# Mutating a minibinder against a Massarineae serine hydrolase domain protein

The target is a serine hydrolase domain-containing protein from Massarineae.

Target sequence: MRFLCLHGMGTNERVMKMQIASLCHALGDHHEYDFVEGSIPCSPTPGIAQFLTVGEEAETFCFYEPNSAKSILTALADLAWYIASEGPYQGVIGFSQGAALAATLMIKQGRNHYSTVHPLFQCAIFLCAGAPYDPVALDQGKAVLLEAKPDAPSIRVATAHVVGEKDDALAASLALVEQCDPRNHRVYMHAGGHDVPREVQGVRRMISVVEEVLHLASHAQ

Starting binder: RRRKRKLDDGREEFESEFGEQEIEELKRLVKNDGDDEIIELIRRYKGDGVDPKRIVRLIRLAMLLFDDDAESKADVVEPVFDLIEEAR

Folding the sequences together gives this model.
């Protein structure tokens, strides 16, 4: 599978590569990963120093300003153009803001029947995800998070959700799970915070969930 | 060598292949229910040697992102897209 990889707020494509390195290694060498970087400079997220060379300051970015519907709509359009230009992609891997951006686009697509024939992605891997935005509210100039369970799933493709029990964003991550088809989503809640699991048992459980989602995606084709 | 990829690079790639005026015309046609004009635009780009699969992907994304009535247009244009992709 070819995956589009989206970093978190206040990081960059290099940080994303290092955050998911163990996941990519365990999935084997039959996948491709395309790392895209945000264009809006923003302050480094606390705790990324472990991914930096000693004495080097990293350039850090975000995809959008979280409280600006215009910024979010611009990022959604740019993501769609990027997929059209550099795709096709069978999957997306998003961390935090990157997950929220991808999920928001998938929810916008999933609101019409056209998406059942031509989905943007066949699967998604959401890591410490922020909550997605309401596309209707965005079109009205309001940055409103989707926090309520919908009557029908807004995302019907196979999804893997890696969430931290101690993550301040846990409620937002679980709100995204509620947008996804319960038949096709798999969740791993680890004991940590806003991070990708690095200990042996956590990595093993994460890989098990991800591989099940990739299996579901291949059977839907 | 490809430079570091930024999220906003996709617009530049489409403008280099289709031209800015053609992209804006496509957006206008999608919004204004110009199905016959969309099909004729596809034929013109195929004659110019543009990959039909990229054209179809562009139109599908434009319908998804810029047209709230994409389902009704899909019933008209998708059979044409399938023929274009299969005829390659």
């Amino acid at each position: 599978m070819r995956f589009l990889c989206l970093h978190g707020m206040g990081t960059n494509e290099r940080v994303m590569k290092m955050q998911i390195a163990s996941l990519c290694h365990a999935l084997g060498d039959h996948h491709e990963y395309d790392f895209v970087e945000g264009s809006i400079p923003c302050s480094p997220t606390p705790g990324i120093a472990q991914f930096l060379t000693v004495g080097e300051e990293a350039e850090t970015f975000c995809f959008y300003e979280p409280n600006s519907a215009k910024s979010i709509l611009t990022a959604l359009a740019d993501l769609a153009w990027y997929i059209a230009s550099e795709g096709p992609y069978q999957g997306v891997i998003g961390f935090s803001q990157g997950a929220a951006l991808a999920a928001t686009l998938m929810i916008k697509q999933g609101r019409n029947h056209y998406s059942t024939v031509h989905p943007l992605f066949q699967c998604a891997i959401f890591l410490c995800a922020g909550a997605p935005y309401d596309p209707v509210a965005l079109d009205q100039g309001k940055a409103v998070l989707l926090e309520a369970k919908p009557d029908a799933p807004s995302i019907r493709v196979a999804t893997a959700h890696v969430v931290g029990e101690k993550d301040d964003a846990l409620a937002a991550s679980l709100a995204l799970v509620e947008q996804c088809d319960p038949r096709n989503h798999r969740v791993y809640m680890h004991a940590g915070g806003h991070d990708v699991p690095r200990e042996v048992q956590g990595v093993r459980r994460m890989i098990s969930v991800v591989e099940e989602v990739l299996h579901l995606a291949s059977h839907a084709q | 060598r490809r430079r570091k990829r930024k999220l906003d690079d996709g617009r530049e790639e489409f403008e280099s292949e289709f031209g800015e005026q053609e992209i804006e015309e496509l957006k206008r046609l999608v919004k204004n229910d110009g199905d016959d004009e969309i099909i004729e635009l596809i034929r013109r780009y195929k004659g110019d040697g543009v990959d039909p699969k990229r054209i179809v992907r562009l139109i599908r994304l434009a319908m998804l992102l810029f047209d709230d009535d994409a389902e009704s247009k899909a019933d008209v244009v998708e059979p044409v897209f399938d023929l274009i992709e299969e005829a390659r």

Each effect described here comes from a computer's assessment of the interface, so structures and outcomes alike are predicted rather than measured.

## The binder's helices and N-terminal loop

Trial 1 makes two mutations in the binder, E13D in helix 1 and L61Q in helix 4. The starting design has no reliable placement on the target, so none of its residues can be assigned a partner. Predicted binding is about the same, and the start remains the running best. Neither the shorter acid Asp13 nor the polar Gln61 holds a consistent contact with the target.

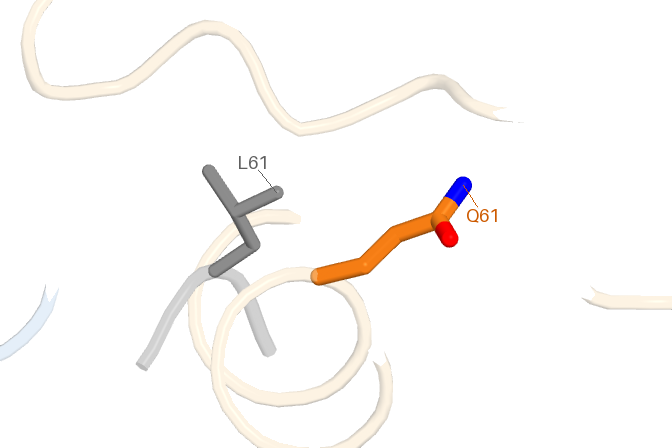
L61Q, with the old binder laid onto the new pose, shows the old side chain in gray and the new one in orange, while target residues, blue in other close-ups, are too distant to draw. The close-ups each come from a single predicted structure, whose polar contacts are dashed; the discussion ignores those that don't recur across predictions.

Trial 2 tries F14R, trading an aromatic ring in helix 1 for a long, positively charged side chain. The predicted stability of the complex hardly moves, and the mutation is set aside. The binder still has no defined position.

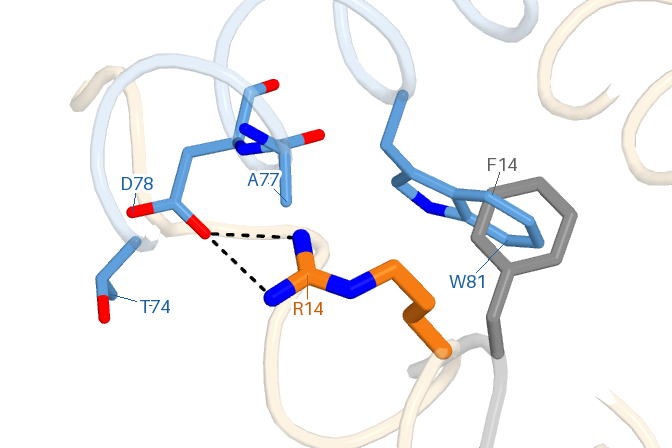
F14R, with the old binder laid onto the new pose, beside target Thr74, Ala77, Asp78 and Trp81.

Trial 3 introduces two aromatics, R5Y in the N-terminal loop and L58F in helix 4. The variant is neither a better nor a poorer predicted binder, so the running best stays. Rings offer more surface to bury, but these two do not settle where the binder sits.

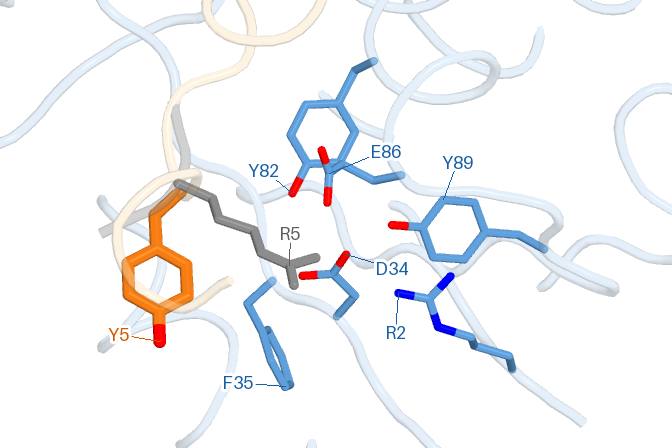
R5Y with target residues including Asp34, Phe35, Tyr82 and Glu86.

Trial 4 combines R5N and K6Y in the loop with R57W in helix 4, removing three positive charges. Together they are predicted to destabilize the complex and are dropped. With placement uncertain before and after, no contact explains the loss and no single mutation can be blamed.

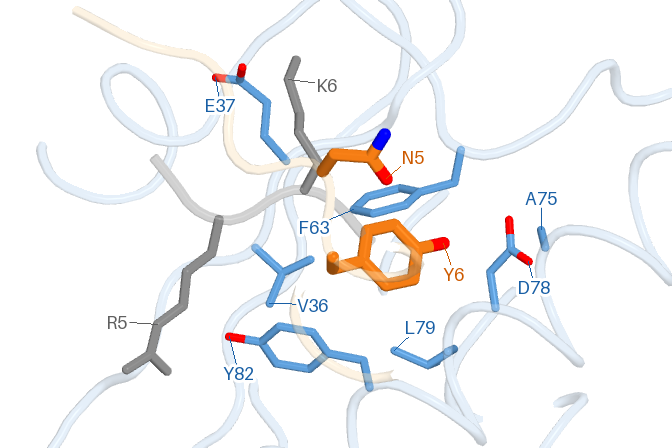
K6Y and R5N with target residues including Val36, Glu37, Phe63 and Tyr82.

Trial 5 pairs a conservative loop swap, K4R, with a charge reversal in helix 5, E78K. Predicted binding stays level and neither is kept. How the binder meets the target remains unresolved.

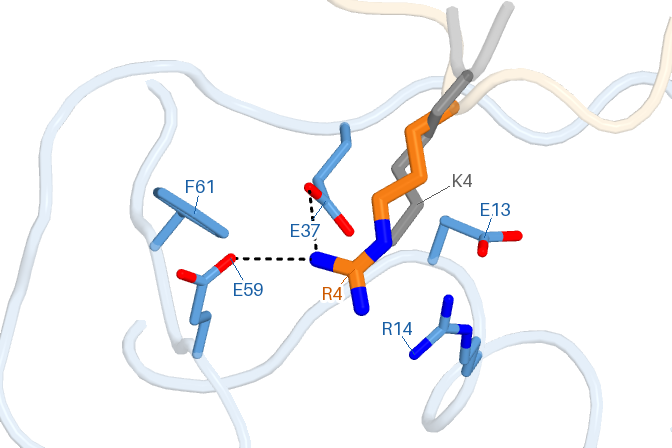
K4R with target Glu13, Arg14, Glu37, Glu59 and Phe61.

In trial 6, K4H, E13H and R57H replace charged residues in the loop, helix 1 and helix 4 with mostly neutral histidine. The result is a comparable predicted binder, again without a dependable pose, and the start is retained.

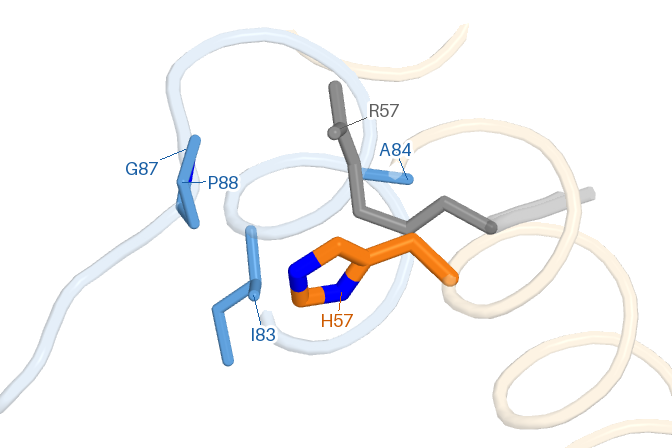
R57H with target Ile83, Ala84, Gly87 and Pro88.

Trial 7 makes L7F alone, enlarging a hydrophobic side chain at the beginning of helix 1. This is a poorer predicted binder and is discarded. A rigid ring may fit less easily than leucine, although neither design is placed well enough to show why.

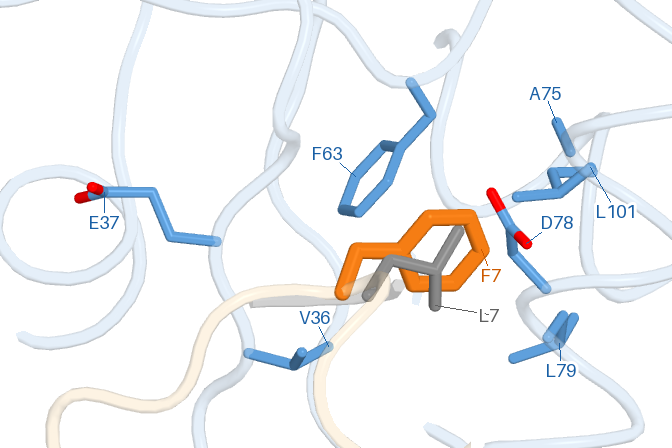
L7F with target residues including Val36, Phe63, Asp78 and Leu79.

Trial 8 takes the helix 4 mutation L58F by itself. As in trial 3, there is no appreciable change in predicted stability, and Leu58 stays. The extra bulk leaves the pose undetermined.

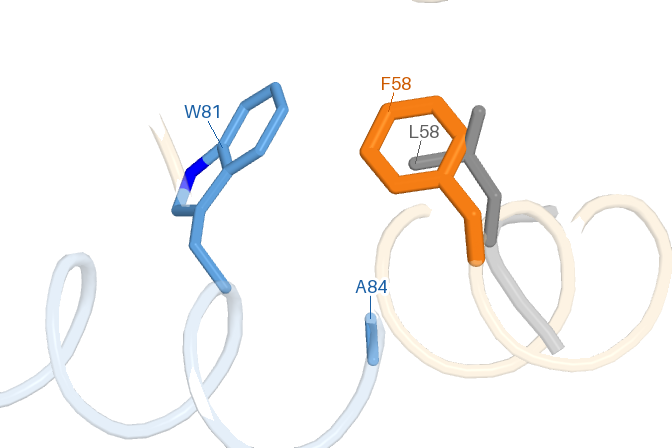
L58F with target Trp81 and Ala84.

Trial 9 reverses a charge on helix 4 with R60E. The complex is predicted to be about as stable as before, so the mutation is not adopted here. No partner can be reliably assigned to the binder's Glu60.

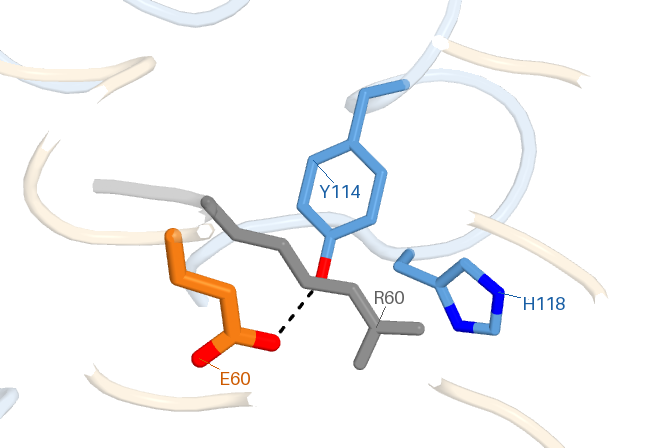
R60E with target Tyr114 and His118.

Trial 10 combines E13S in helix 1 with A74Q in helix 5, again at positions with no known partners. The pair is predicted to stabilize the complex, and this design becomes the running best. The binder now has a defined pose, in which its Ser13 hydrogen bonds to target Ser85 while its Gln74 makes no consistent contact. A small hydroxyl may suit this spot better than an acid, given the neighboring target Glu86. That points toward E13S, but the trial does not separate the two mutations.

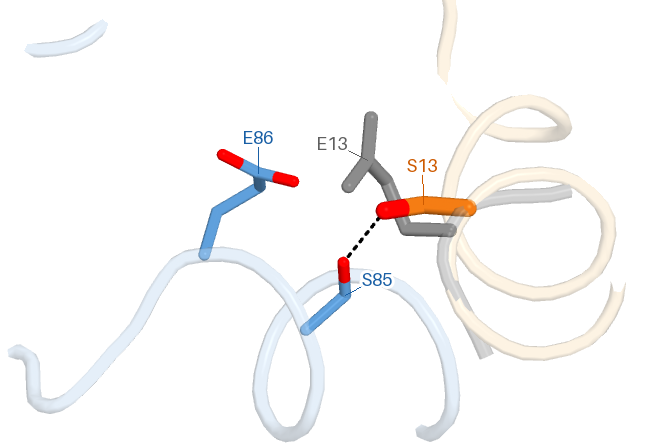
E13S with target Ser85 and Glu86.

## The target helix around Trp81

Trial 11 adds R11L and F14L in helix 1 and G34D in a loop. In the running best, binder Arg11 lies against target Trp81, binder Phe14 covers target Trp81, Ala84 and Ser85, and binder Gly34 has no regular partner. The triple mutant is a better predicted binder, and all three mutations are carried forward.

The leucines touch the same residues as their predecessors, binder Asp34 finds no lasting contact, and the pose shifts. Binder Arg54 gains a hydrogen bond to the backbone of target Ser85, binder Arg57 loses its bond to that backbone and rests on target Pro88, and binder Leu58 replaces Leu61 against target Trp81. The bond from binder Ser13 to target Ser85 also goes. Leucines plausibly make a more comfortable nonpolar surface for the tryptophan ring, though the credit belongs to the set.

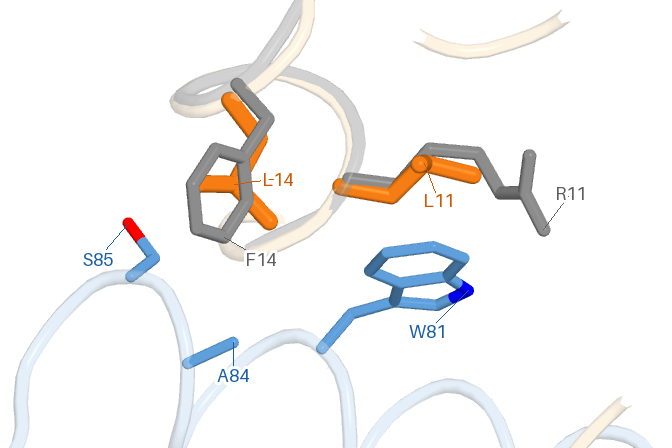
F14L and R11L with target Trp81, Ala84 and Ser85.

Trial 12 is L61A, trimming a helix 4 leucine that contacts target Ala80, Ile83, Ala84 and Leu120. It is predicted to stabilize the complex greatly and joins the running best.

Binder Ala61 now sits against target Trp81. Binder Arg57 gains a hydrogen bond to the backbone of target Ala84, and binder Arg60 switches from the backbone of target His118 to its side chain. Contacts from binder Leu14 to target Ala84 and binder Lys27 to target Trp81 are lost. The likely explanation is that leucine, despite its many neighbors, holds the helices apart, whereas a methyl group lets them settle together. The larger Gln61 brings no gain in trial 1, which is compatible with this, though the background differs.

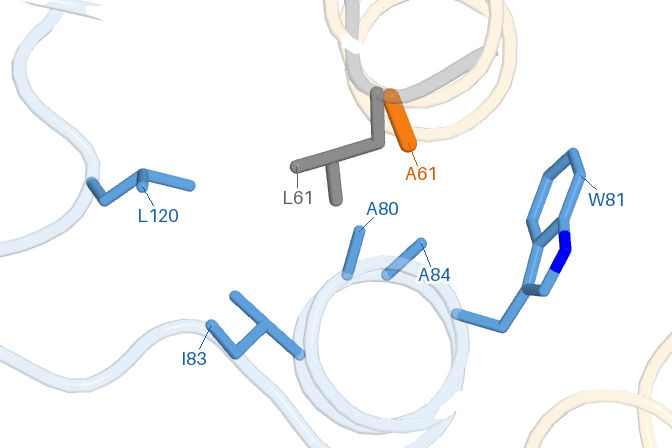
L61A with target Ala80, Trp81, Ile83, Ala84 and Leu120.

## The flanks near target Glu37, Tyr114 and His118

Trial 13 mutates two binder loops with K6F and A70K. Binder Lys6 lies along target Glu37, forms a salt bridge with it and hydrogen bonds to the backbone of target Gly38, while the backbone of binder Ala70 bonds to target Tyr114. The variant is a far poorer predicted binder and is dropped. It no longer has a reliable pose. Phenylalanine cannot reproduce the lysine's polar interactions, which is one plausible cause, but A70K may contribute too.

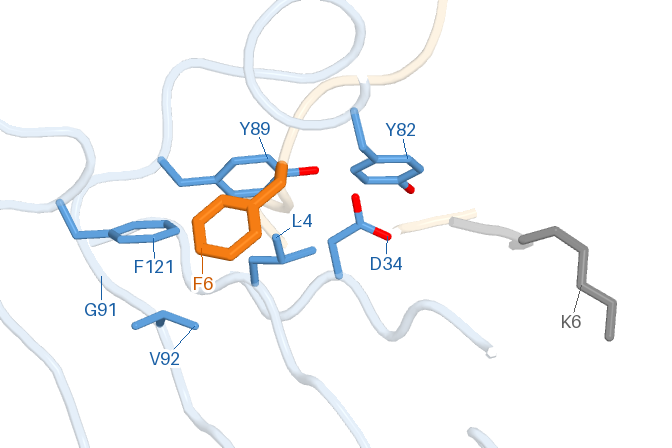
K6F, with the variant laid onto the earlier design's pose, among target residues including Asp34, Tyr82 and Tyr89.

Trial 14 makes K4L in the N-terminal loop, where the lysine has no persistent target contact. A large destabilization is predicted, so Lys4 stays. The binder's placement becomes uncertain again, and direct contacts do not explain why. Perhaps a hydrophobic residue alters the loop's conformation, or the positive charge helps at a distance near the target's acids.

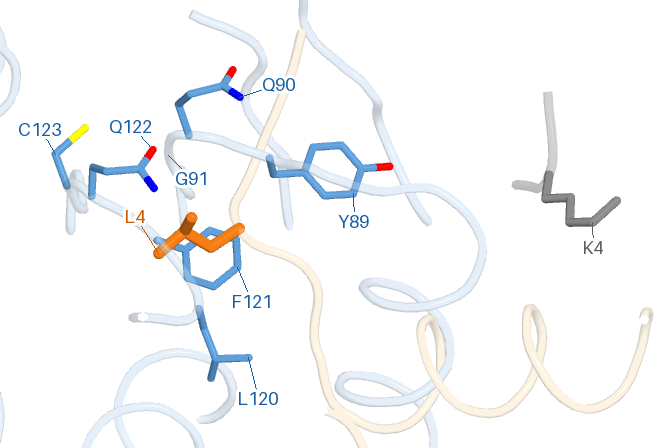
K4L, with the variant laid onto the earlier design's pose, among target residues including Tyr89, Leu120 and Phe121.

Trial 15 uses K6S to change only the lysine that engages target Glu37 and Gly38. This is predicted to destabilize the complex severely and is not kept. Binder Ser6 only grazes target Glu37 and Tyr82. Its neighbors suffer as well: binder Leu7 loses its backbone pairing with target Glu37, and binder Asp8 loses its hydrogen bond to target Ser39. New contacts from binder Arg54 to target Ser85 and binder Ala61 to target Ala80 do not compensate. The long, charged lysine seems to pin this whole segment, consistent with the losses in the variants containing K6Y and K6F.

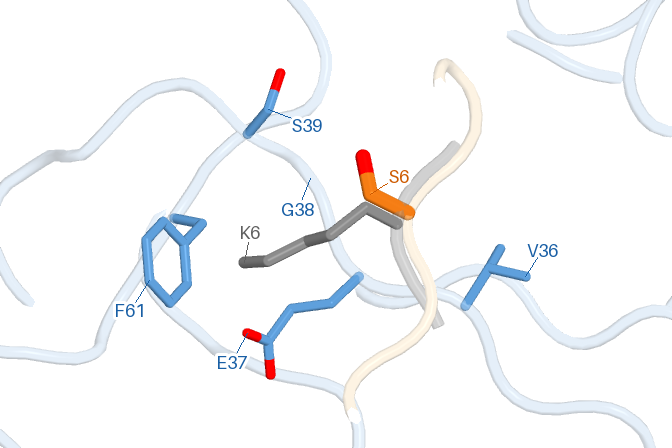
K6S with target Val36, Glu37, Gly38, Ser39 and Phe61.

Trial 16 combines D48A in helix 3, R60A in helix 4 and Q74D in helix 5. Binder Asp48 has no steady partner, binder Arg60 touches and hydrogen bonds to target His118, and binder Gln74 rests on target Tyr114. Predicted binding is essentially unchanged, and the running best stands.

Binder Ala60 only brushes target His118, and binder Ala48 and Asp74 hold no contacts. Elsewhere, binder Lys27 replaces Leu58 against target Trp81, and binder Phe81 meets target Val117. Either the old side chains contribute little, or gains and losses cancel.

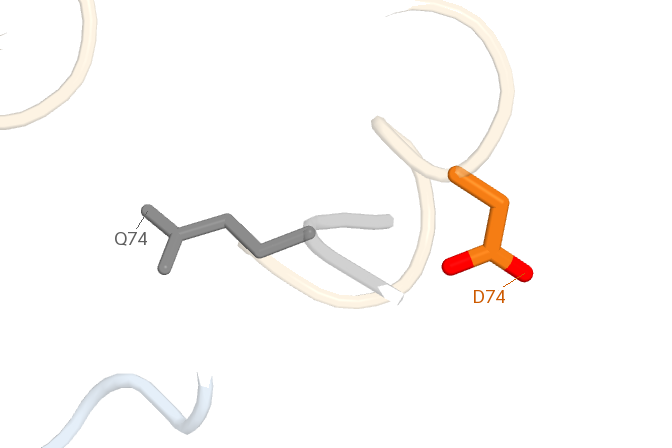
Q74D, with the old binder laid onto the new pose and no target residue near enough to draw.

Trial 17 pairs K4H in the loop with D75K in helix 5, replacing two residues that lack consistent target contacts. The outcome is a much poorer predicted binder, and both mutations are discarded. The binder takes a different pose, with its His4 against target Glu13 and Glu37 and its Lys75 still unpartnered. As with K4L, losing Lys4 may be the problem, but D75K is not ruled out. The K4H variant in trial 6 shows no loss, perhaps because that background has no settled pose to disturb.

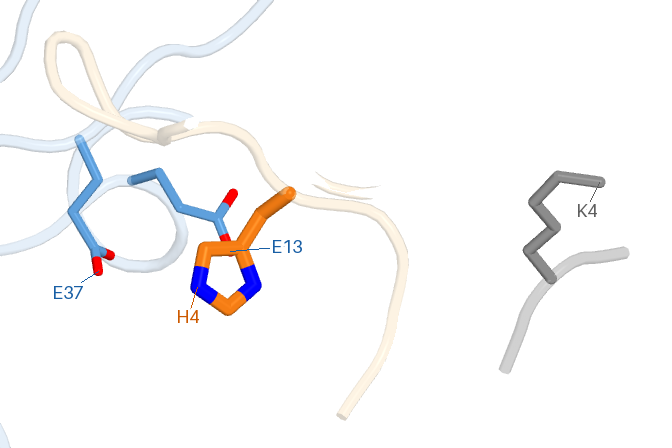
K4H, with the old binder laid onto the new pose, beside target Glu13 and Glu37.

Trial 18 applies R60E to the running best, whose helix 4 arginine touches and hydrogen bonds to target His118. The charge reversal is predicted to stabilize the complex and is kept. Binder Glu60 preserves both interactions with the histidine. Binder Arg54 and Arg57 gain hydrogen bonds to the backbones of target Ala84 and Ile83, respectively, and binder Leu14 regains target Ala84, while binder Leu58 leaves target Trp81.

A carboxylate is a good hydrogen bond acceptor for histidine, and it may also ease repulsion among the arginines of helix 4. Alanine cannot make that bond, which could explain the lack of gain in trial 16. The same R60E makes no difference in trial 9, suggesting that it helps only once the helix is seated.

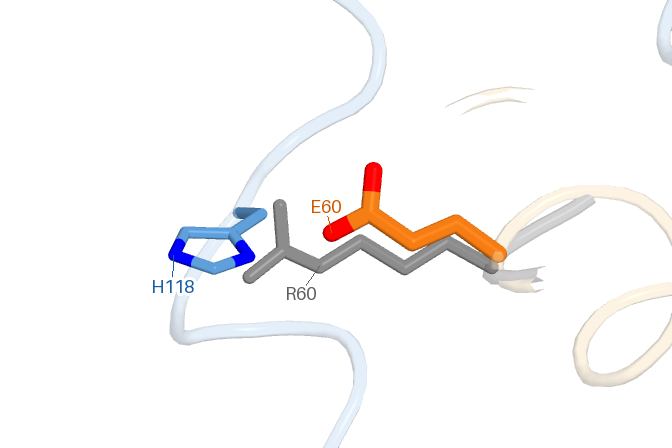
R60E with target His118.

## The interface as a whole

The overall best design comes from trial 18 and carries R11L, E13S, F14L, G34D, R60E, L61A and A74Q. It is a far better predicted binder than the start, with a confidently modelled interface.

Final binder: RRRKRKLDDGLESLESEFGEQEIEELKRLVKNDDDDEIIELIRRYKGDGVDPKRIVRLIEAAMLLFDDDAESKQDVVEPVFDLIEEAR

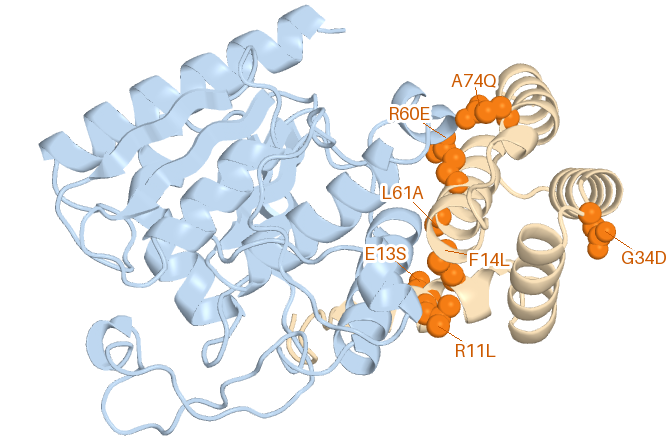
The whole final complex, with the target in pale blue, the binder in pale orange and side chains that differ from the start as orange spheres.

At the center, the predictions favor a compact nonpolar face against target Trp81, supplied by binder Leu11, Leu14, Ala61, Leu65 and Phe66. The clearest preference is for a small side chain at binder position 61. Beside this face, binder Arg54 and Arg57 reach the target backbone from Ile83 to Ser85, and binder Ser13 again hydrogen bonds to target Ser85.

Along the target's acidic patch, the predictions favor a basic N-terminal loop. Binder Arg1 pairs with target Glu13, binder Arg5 with target Asp34 and Glu86, and binder Lys6 with target Glu37. Next to them, binder Leu7 nestles among target Val36, Phe63, Leu79 and Tyr82.

On the other flank, they favor glutamate at binder position 60, facing target His118. Binder Met63, Asp67, Gln74, Val77 and Phe81 surround target Tyr114, and binder Leu64 contacts target Leu105 and Leu120, though most of these positions are untested.

The choices the predictions discourage are leucine's bulk at binder position 61, a short or aromatic replacement for binder Lys6 and, more tentatively, phenylalanine at binder position 7. They also favor keeping binder Lys4, which shows that a residue without a steady target contact is not necessarily free to change.